Client: My target is an LpdD-like chaperone-like domain-containing protein from Methanosarcinaceae, possibly just one domain of it: MKTSKTIGRLTLLLEGKEVGSDLLVTLTGGKAHIGAAALAYPDKETGRITASVLSAPGHKEEKIALDGAKTLSKETKKTVLFAAGIHLDDISAEEIEEINKTCAEMVQNCLKNLD

My starting binder is this nanobody: EVQLVESGGGLVQAGGSLRLFCAASGFTVRTYRMAWLRQAPGKRREWVADIYILGDTDYADSVKDRFTISRDNAKNTVSLQMNSLKPEDTAIYFCARRDPVWGEDDGYSEEEYPYWGQGTQVTVSS

Here is the predicted structure of the unmutated complex.
Amino acid sequence: MKTSKTIGRLTLLLEGKEVGSDLLVTLTGGKAHIGAAALAYPDKETGRITASVLSAPGHKEEKIALDGAKTLSKETKKTVLFAAGIHLDDISAEEIEEINKTCAEMVQNCLKNLD
Amino acid sequence: EVQLVESGGGLVQAGGSLRLFCAASGFTVRTYRMAWLRQAPGKRREWVADIYILGDTDYADSVKDRFTISRDNAKNTVSLQMNSLKPEDTAIYFCARRDPVWGEDDGYSEEEYPYWGQGTQVTVSS
Repeated sequence: MKTSKTIGRLTLLLEGKEVGSDLLVTLTGGKAHIGAAALAYPDKETGRITASVLSAPGHKEEKIALDGAKTLSKETKKTVLFAAGIHLDDISAEEIEEINKTCAEMVQNCLKNLD
Repeated sequence: EVQLVESGGGLVQAGGSLRLFCAASGFTVRTYRMAWLRQAPGKRREWVADIYILGDTDYADSVKDRFTISRDNAKNTVSLQMNSLKPEDTAIYFCARRDPVWGEDDGYSEEEYPYWGQGTQVTVSS
């Protein structure tokens, strides 16, 4: 599954694929790379999601990866690995907010296209 | 407008079976996590079963192996097959749609059901 959205000078690309019964999802923008990755899965005892995140210093990507993995895992009951990498030179605070909002929207809409 | 309408409830003897139906309109059941909940008189609403977007299911311990949640994407319905019914299963049964919650601080650890139907009564006599 693959979808994109352009906001101003940045095009965000969301891609997903199956790894066995698990999901691997990437969200990239600008100069593609991996700034953070998160693994989320359902806790068998509570139905809540357990997640872990690995990142270099890059706070926006860490939260995007974590929230994306958790959201997808909550709605699919699958283990999800979510990798994020977004790079834009001279990024403004307004651009950061719009990127975060758009990433959330893209991930939530991705649920309609999983299969 | 999102609507959920439950049906199929009734009076049944202990050990019997019923099948509940939930007709959905205003959205596609295939693209949402759907649930059945129930409420006995004087008690809090309790979760019964979920069907996840990709078809996996989950059940409360009290109904596991007796109840089966399923969906029919062509009819846009969710069903609950209830077998080996007990008097303690007596309740109003509700069909509910779960909306995704983004982020850990926005209540990701709690389930949220913004849309649910009027319910259908199930009464199990001894």

Numbering runs sequentially along each chain, not by an antibody scheme. How does the nanobody sit?

Consultant: Every structure and outcome here is a prediction, not a laboratory measurement. CDR2 lies along target residues E75 to K78, where a helix runs into a loop. In CDR3, W102 rests against the target's helices, while R98 and E104 form salt bridges with target E75 and K70. CDR1 reaches target K112 and D115.

Client: Do R33K and D58Y make this binder stickier?

Consultant: No, it is predicted to be far less sticky. Originally, R33 in CDR1 hydrogen-bonds to the backbone of target K74, and D58 in CDR2 pairs with target K77. Lysine has a shorter reach and tyrosine lacks the charge, so either could hurt, but the mutant has no reliable placement to inspect.

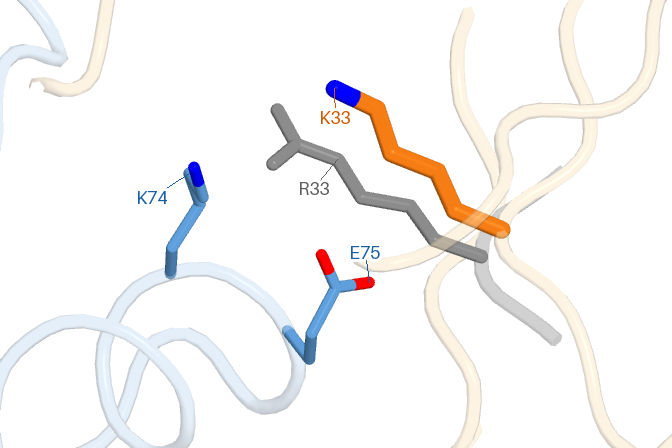
R33K is shown near target K74 and E75, with the old side chain gray, the new one orange and target residues blue. These views use one predicted model apiece and draw its polar contacts as dashes; the discussion ignores those that don't recur across predictions.

Client: True or false: R33Q with L54Y makes it a weaker binder.

Consultant: True, predicted binding becomes much weaker. R33 is replaced again, and CDR2's L54, which nestles against target T76, K78 and L114, becomes a bulky ring that may not fit. No dependable pose emerges, and the two effects can't be separated.

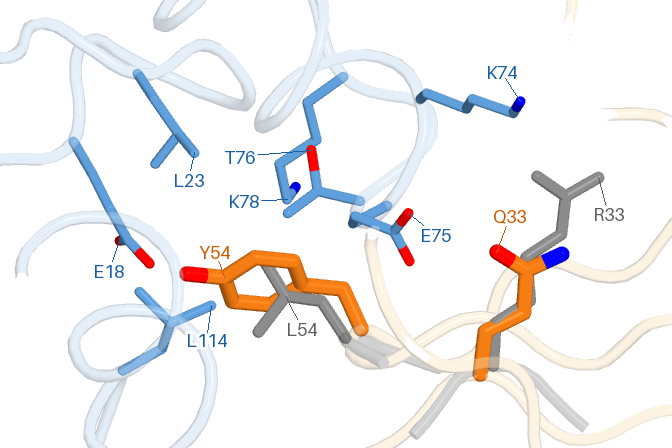
L54Y and R33Q are shown with target residues including K74, T76, K78 and L114.

Client: Suppose I introduce E104Y and D105S in CDR3. What happens to binding?

Consultant: Predicted binding decreases. Tyrosine gives up E104's salt bridge to target K70 and finds no lasting partner. The binder's S105 and E112 gain a hydrogen bond and a salt bridge, respectively, with target K74, apparently too little to compensate.

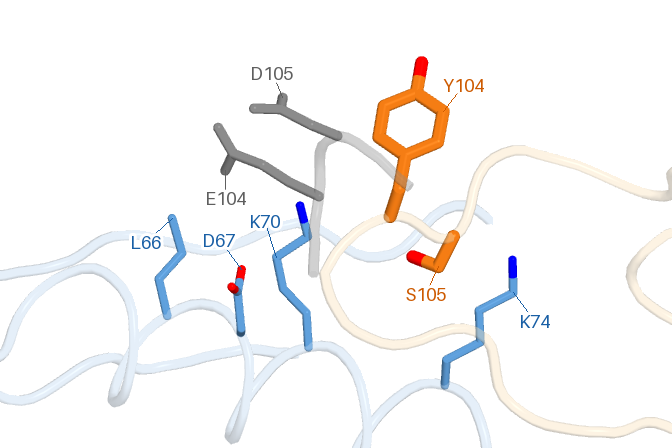
E104Y and D105S appear beside target L66, D67, K70 and K74.

Client: Would you expect Y52E and S109Y to help it engage the target?

Consultant: No, I'd expect them to hinder engagement badly. Y52 in CDR2 lies against target E75, T76 and K77, whereas S109 in CDR3 has no stable contact. Trading the ring for an acid near E75 could cost packing and add repulsion, though the mutant's position is too uncertain to tell.

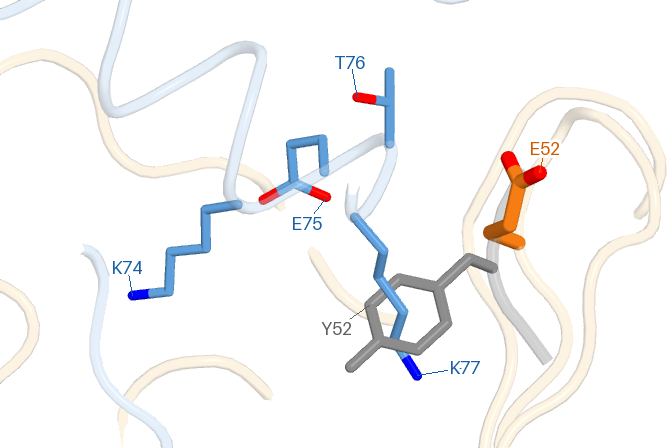
Y52E is shown against target residues K74 to K77.

Client: Do W102R and S109I make it stickier?

Consultant: No, it is modelled as about equally sticky, so we keep the starting design. W102 covers target D67, G68, T71, A104 and V107, yet neither new residue holds a contact. The binder's L54 picks up target D115, but that hardly explains why losing the ring costs so little.

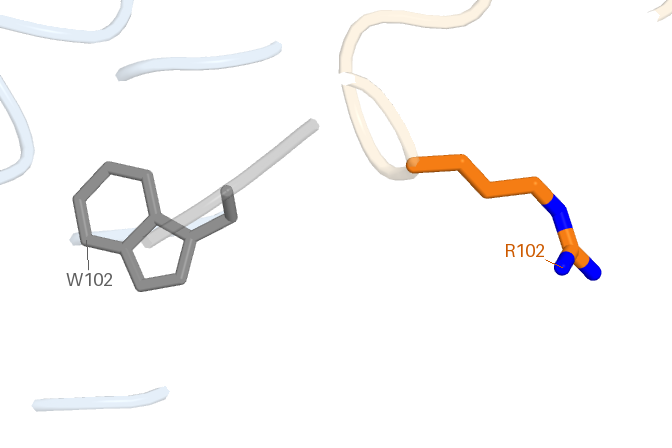
W102R is shown with the old binder laid onto the new pose and no target residue near enough to draw.

Client: True or false: T31N with Y108F weakens binding.

Consultant: False; predicted binding barely shifts. In CDR1, asparagine leans on target K112 just as threonine does. In CDR3, phenylalanine loses Y108's hydrogen bond and packing with target K70, which suggests that those contacts are dispensable here.

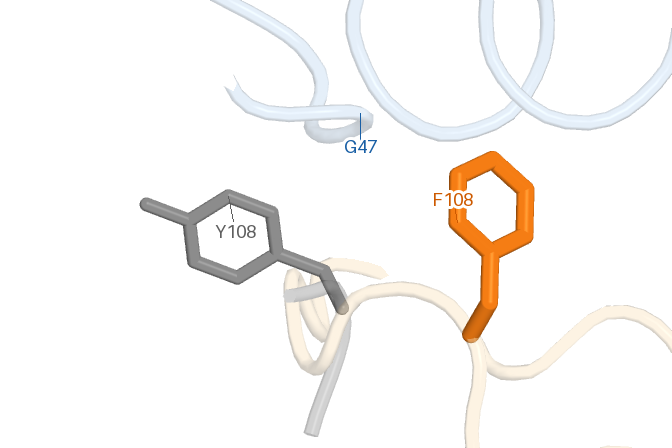
Y108F appears near target G47, with the old binder overlaid on the new pose.

Client: What happens if I introduce E104D and P114N?

Consultant: Predicted binding increases, making this the best design so far, and both CDR3 swaps carry forward. The shorter D104 lets go of target K70, and its neighbor D105 takes over the salt bridge. Position 114 has no stable contact before or after. The loop may settle more comfortably, but neither swap can be credited alone.

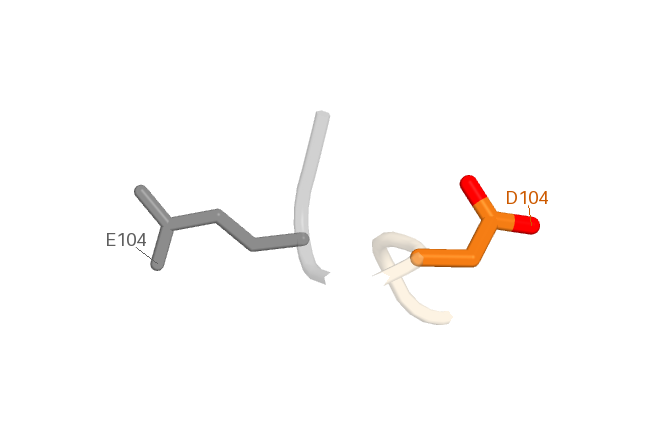
E104D is shown with the old binder overlaid on the new pose and no target residue within drawing range.

Client: On that design, would you expect I53L and D56R to help?

Consultant: No, they are predicted to hinder engagement severely, leaving no trustworthy pose. In CDR2, I53 pairs backbone to backbone with target E75, while D56 touches target K77 and forms a salt bridge with K78. Arginine would face both lysines, so repulsion is a plausible cause.

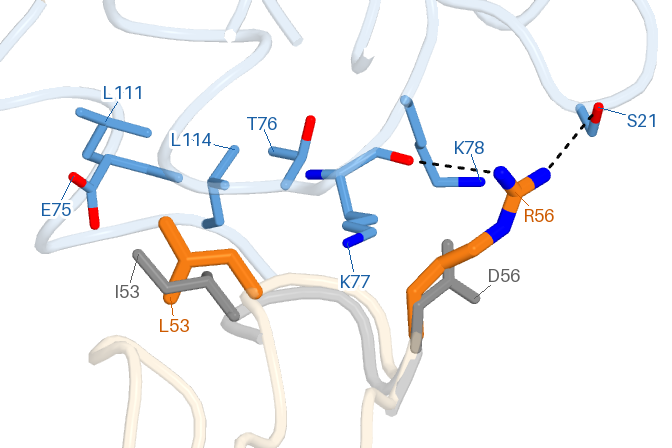
D56R and I53L are shown with target residues including E75, K77, K78 and L111.

Client: Do P100K and G103Y make it stickier?

Consultant: No, far less sticky in the prediction. In CDR3, P100 rests on target E75, and G103 just grazes target D67 and T71. Proline and glycine often set a loop's shape, which these swaps may disturb, but the mutant can't be placed reliably.

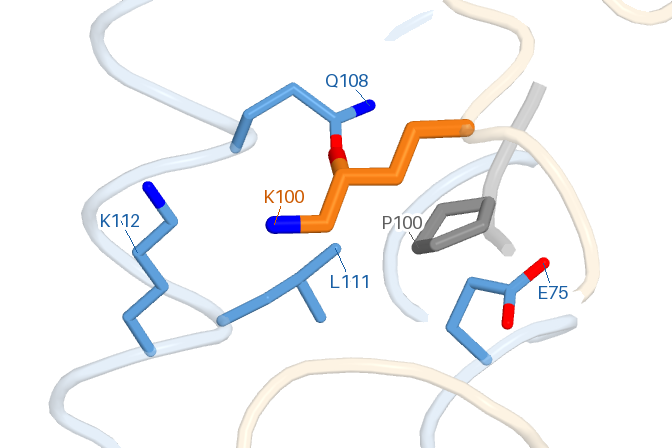
P100K appears beside target E75, Q108, L111 and K112.

Client: True or false: P100T with W102E makes it weaker.

Consultant: True, computed binding becomes far weaker, with no convincing pose. The proline against target E75 goes again, and an acid replaces the tryptophan beside target D67. A looser loop or charge repulsion could be responsible.

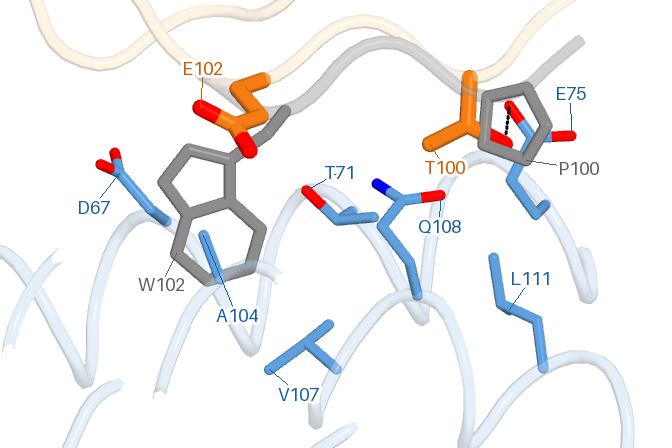
W102E and P100T are shown with target residues including D67, T71, E75 and V107.

Client: Say I introduce T31N and R98Y. How does binding respond?

Consultant: It is predicted to decrease. N31 still touches target K112. Y98 keeps the packing against target K74 and E75 and hydrogen-bonds to K74, but lacks arginine's salt bridge to E75. The binder's R33 takes up that bridge and drops its bond to K74's backbone, possibly a poor exchange.

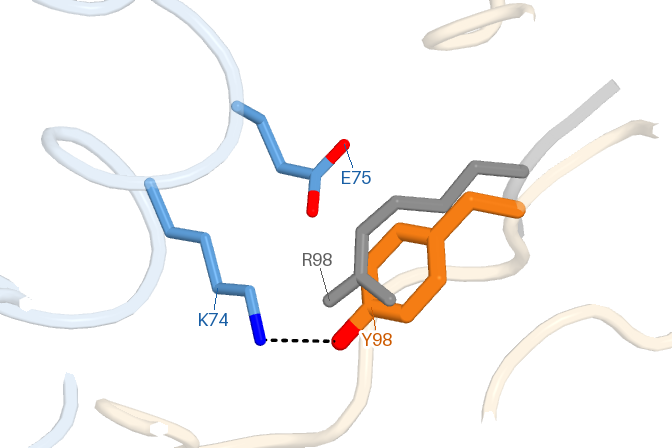
R98Y is shown beside target K74 and E75.

Client: Would you expect I53L and G107I to help engagement?

Consultant: Yes, they are predicted to help greatly, and both carry forward in the best design so far. L53 keeps isoleucine's contacts with target E75 and L111. In CDR3, where G107 only brushes target K74, I107 settles against target P42, G47, R48 and I49 and pairs with G47's backbone. The binder's D58 and Y59 also reach target K44, while R98 loses its bridge to target E75. The new hold on the target's strands seems the likeliest cause, though the swaps aren't separated.

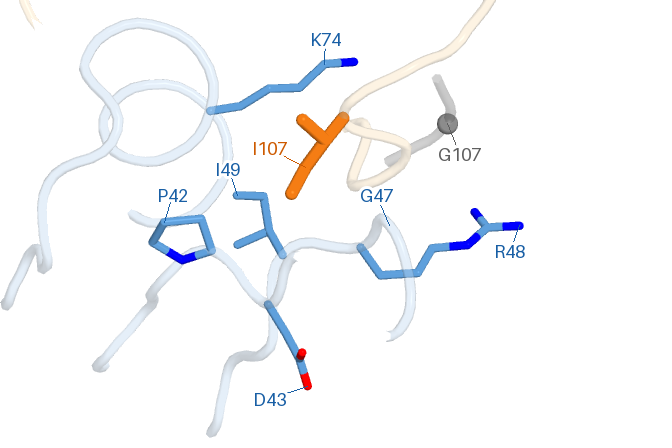
G107I appears with target P42, D43, G47, R48, I49 and K74, the old binder overlaid on the new pose.

Client: From there, do L53I and G103R make it stickier?

Consultant: No, it is modelled as much less sticky. I53 keeps the backbone bond to target E75 but stops packing against it. R103 trades glycine's backbone hydrogen bond to target T71 for a salt bridge with D67, and lands near the target's positive K63. The binder's Y59 also loses target K44. A new salt bridge evidently doesn't guarantee a gain.

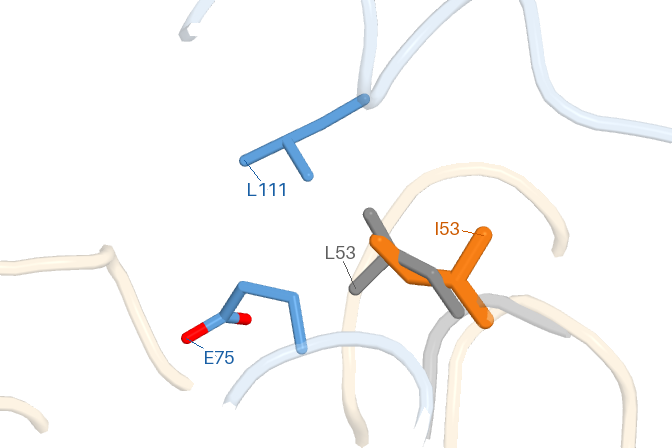
L53I is shown beside target E75 and L111.

Client: True or false: D56S with D58N weakens binding.

Consultant: True, predicted binding becomes far weaker. Both new residues still contact target K77, but the salt bridges to target K78 and K44 vanish, and the binder's Y52 loses much of its packing. This lysine-rich surface seems to need negative charge, beyond mere polarity.

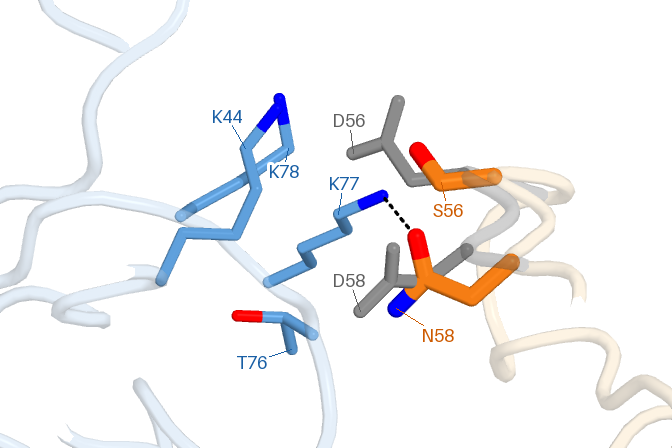
D56S and D58N appear with target K44, T76, K77 and K78.

Client: What happens to binding with W102F and I107N?

Consultant: Predicted binding stays about put, so neither swap is kept. F102 covers tryptophan's patch and adds target Q108. N107 packs less widely than isoleucine, but retains target R48, I49 and the backbone bond to G47. That bond may matter more than a greasy side chain.

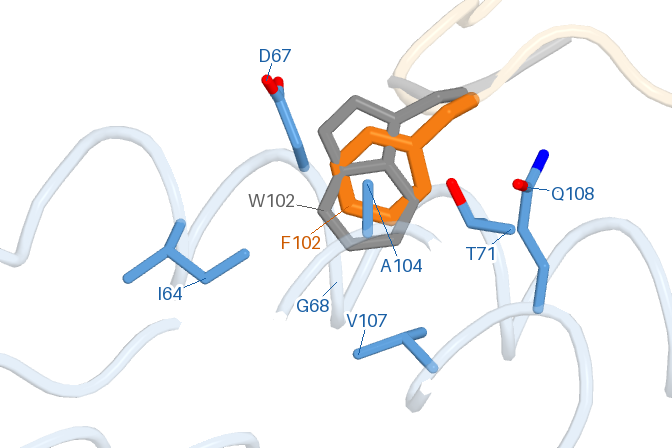
W102F is shown with target residues including D67, G68, T71, A104, V107 and Q108.

Client: Would you expect D104E and I107G to help?

Consultant: No, these reversions are expected to hinder engagement sharply. In the best design so far, D104 forms a salt bridge with target K74; E104 has no lasting partner. G107 loses the backbone bond to target G47 and merely skims R48. CDR2 also releases target K44, suggesting that these contacts depend on one another.

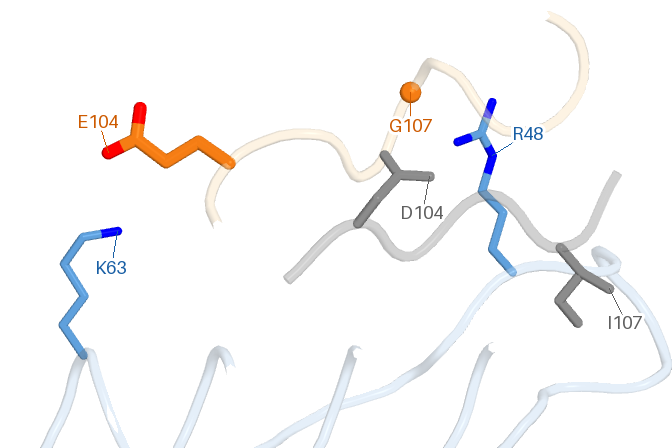
I107G and D104E appear near target R48 and K63, with the old binder overlaid on the new pose.

Client: Do Y52L and I107P make it stickier?

Consultant: No, far less sticky by prediction. Y52 spans target K74 to K77, whereas leucine reaches only K77, and neighboring L53 loses its backbone bond to target E75. P107 touches target G47 and K74, but the backbone pairing is gone, perhaps because proline has no amide hydrogen to donate. Either loss could matter.

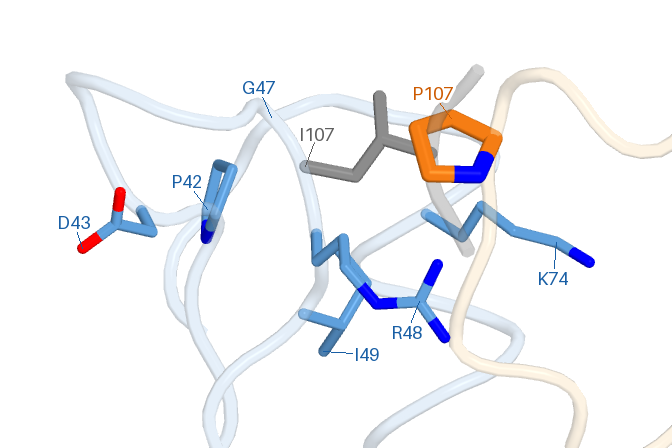
I107P is shown with target P42, D43, G47, R48, I49 and K74.

Client: True or false: W102D with D105P makes it weaker.

Consultant: True, modelled binding becomes weaker. The small, charged D102 scarcely reaches the helical patch that tryptophan covers. P105 keeps the backbone bond to target I49, but loses the salt bridge that D105 now makes with target R48. Lost packing and lost charge may both contribute.

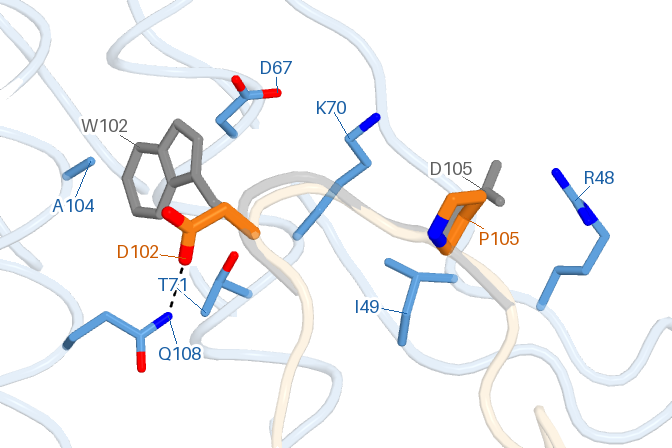
W102D and D105P appear with target residues including R48, I49, T71 and A104.

Client: Which design comes out best overall?

Consultant: The one carrying I53L, E104D, G107I and P114N, which has a confidently modelled interface and is predicted to bind far better than the start: EVQLVESGGGLVQAGGSLRLFCAASGFTVRTYRMAWLRQAPGKRREWVADIYLLGDTDYADSVKDRFTISRDNAKNTVSLQMNSLKPEDTAIYFCARRDPVWGDDDIYSEEEYNYWGQGTQVTVSS

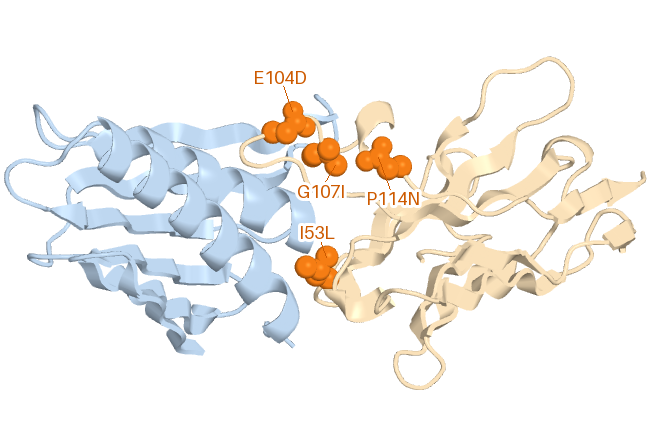
The whole final complex shows the target in pale blue and the binder in pale orange, with side chains that differ from the start as orange spheres.

Client: So what does this target want from a binder?

Consultant: The predictions favor a grip shared between CDR2 and CDR3. In CDR2, that means tyrosine at 52 along target K74 to K77, leucine at 53 paired with target E75's backbone, leucine at 54 against target L114, and acids at 56 and 58 facing target K78 and K44.

In CDR3, they favor aspartates at 104 and 105 for target K74 and R48, and a residue at 107 that pairs with target G47's backbone, as isoleucine and asparagine do. Tryptophan or phenylalanine at 102 suits the helical patch, although the starting design tolerates a mutant with arginine there.

They argue against glycine or proline at 107, acids at 52 or 102, removing CDR2's negative charges, and replacing R33, P100 or G103. Because the swaps come in pairs, each of these single-position preferences remains an inference.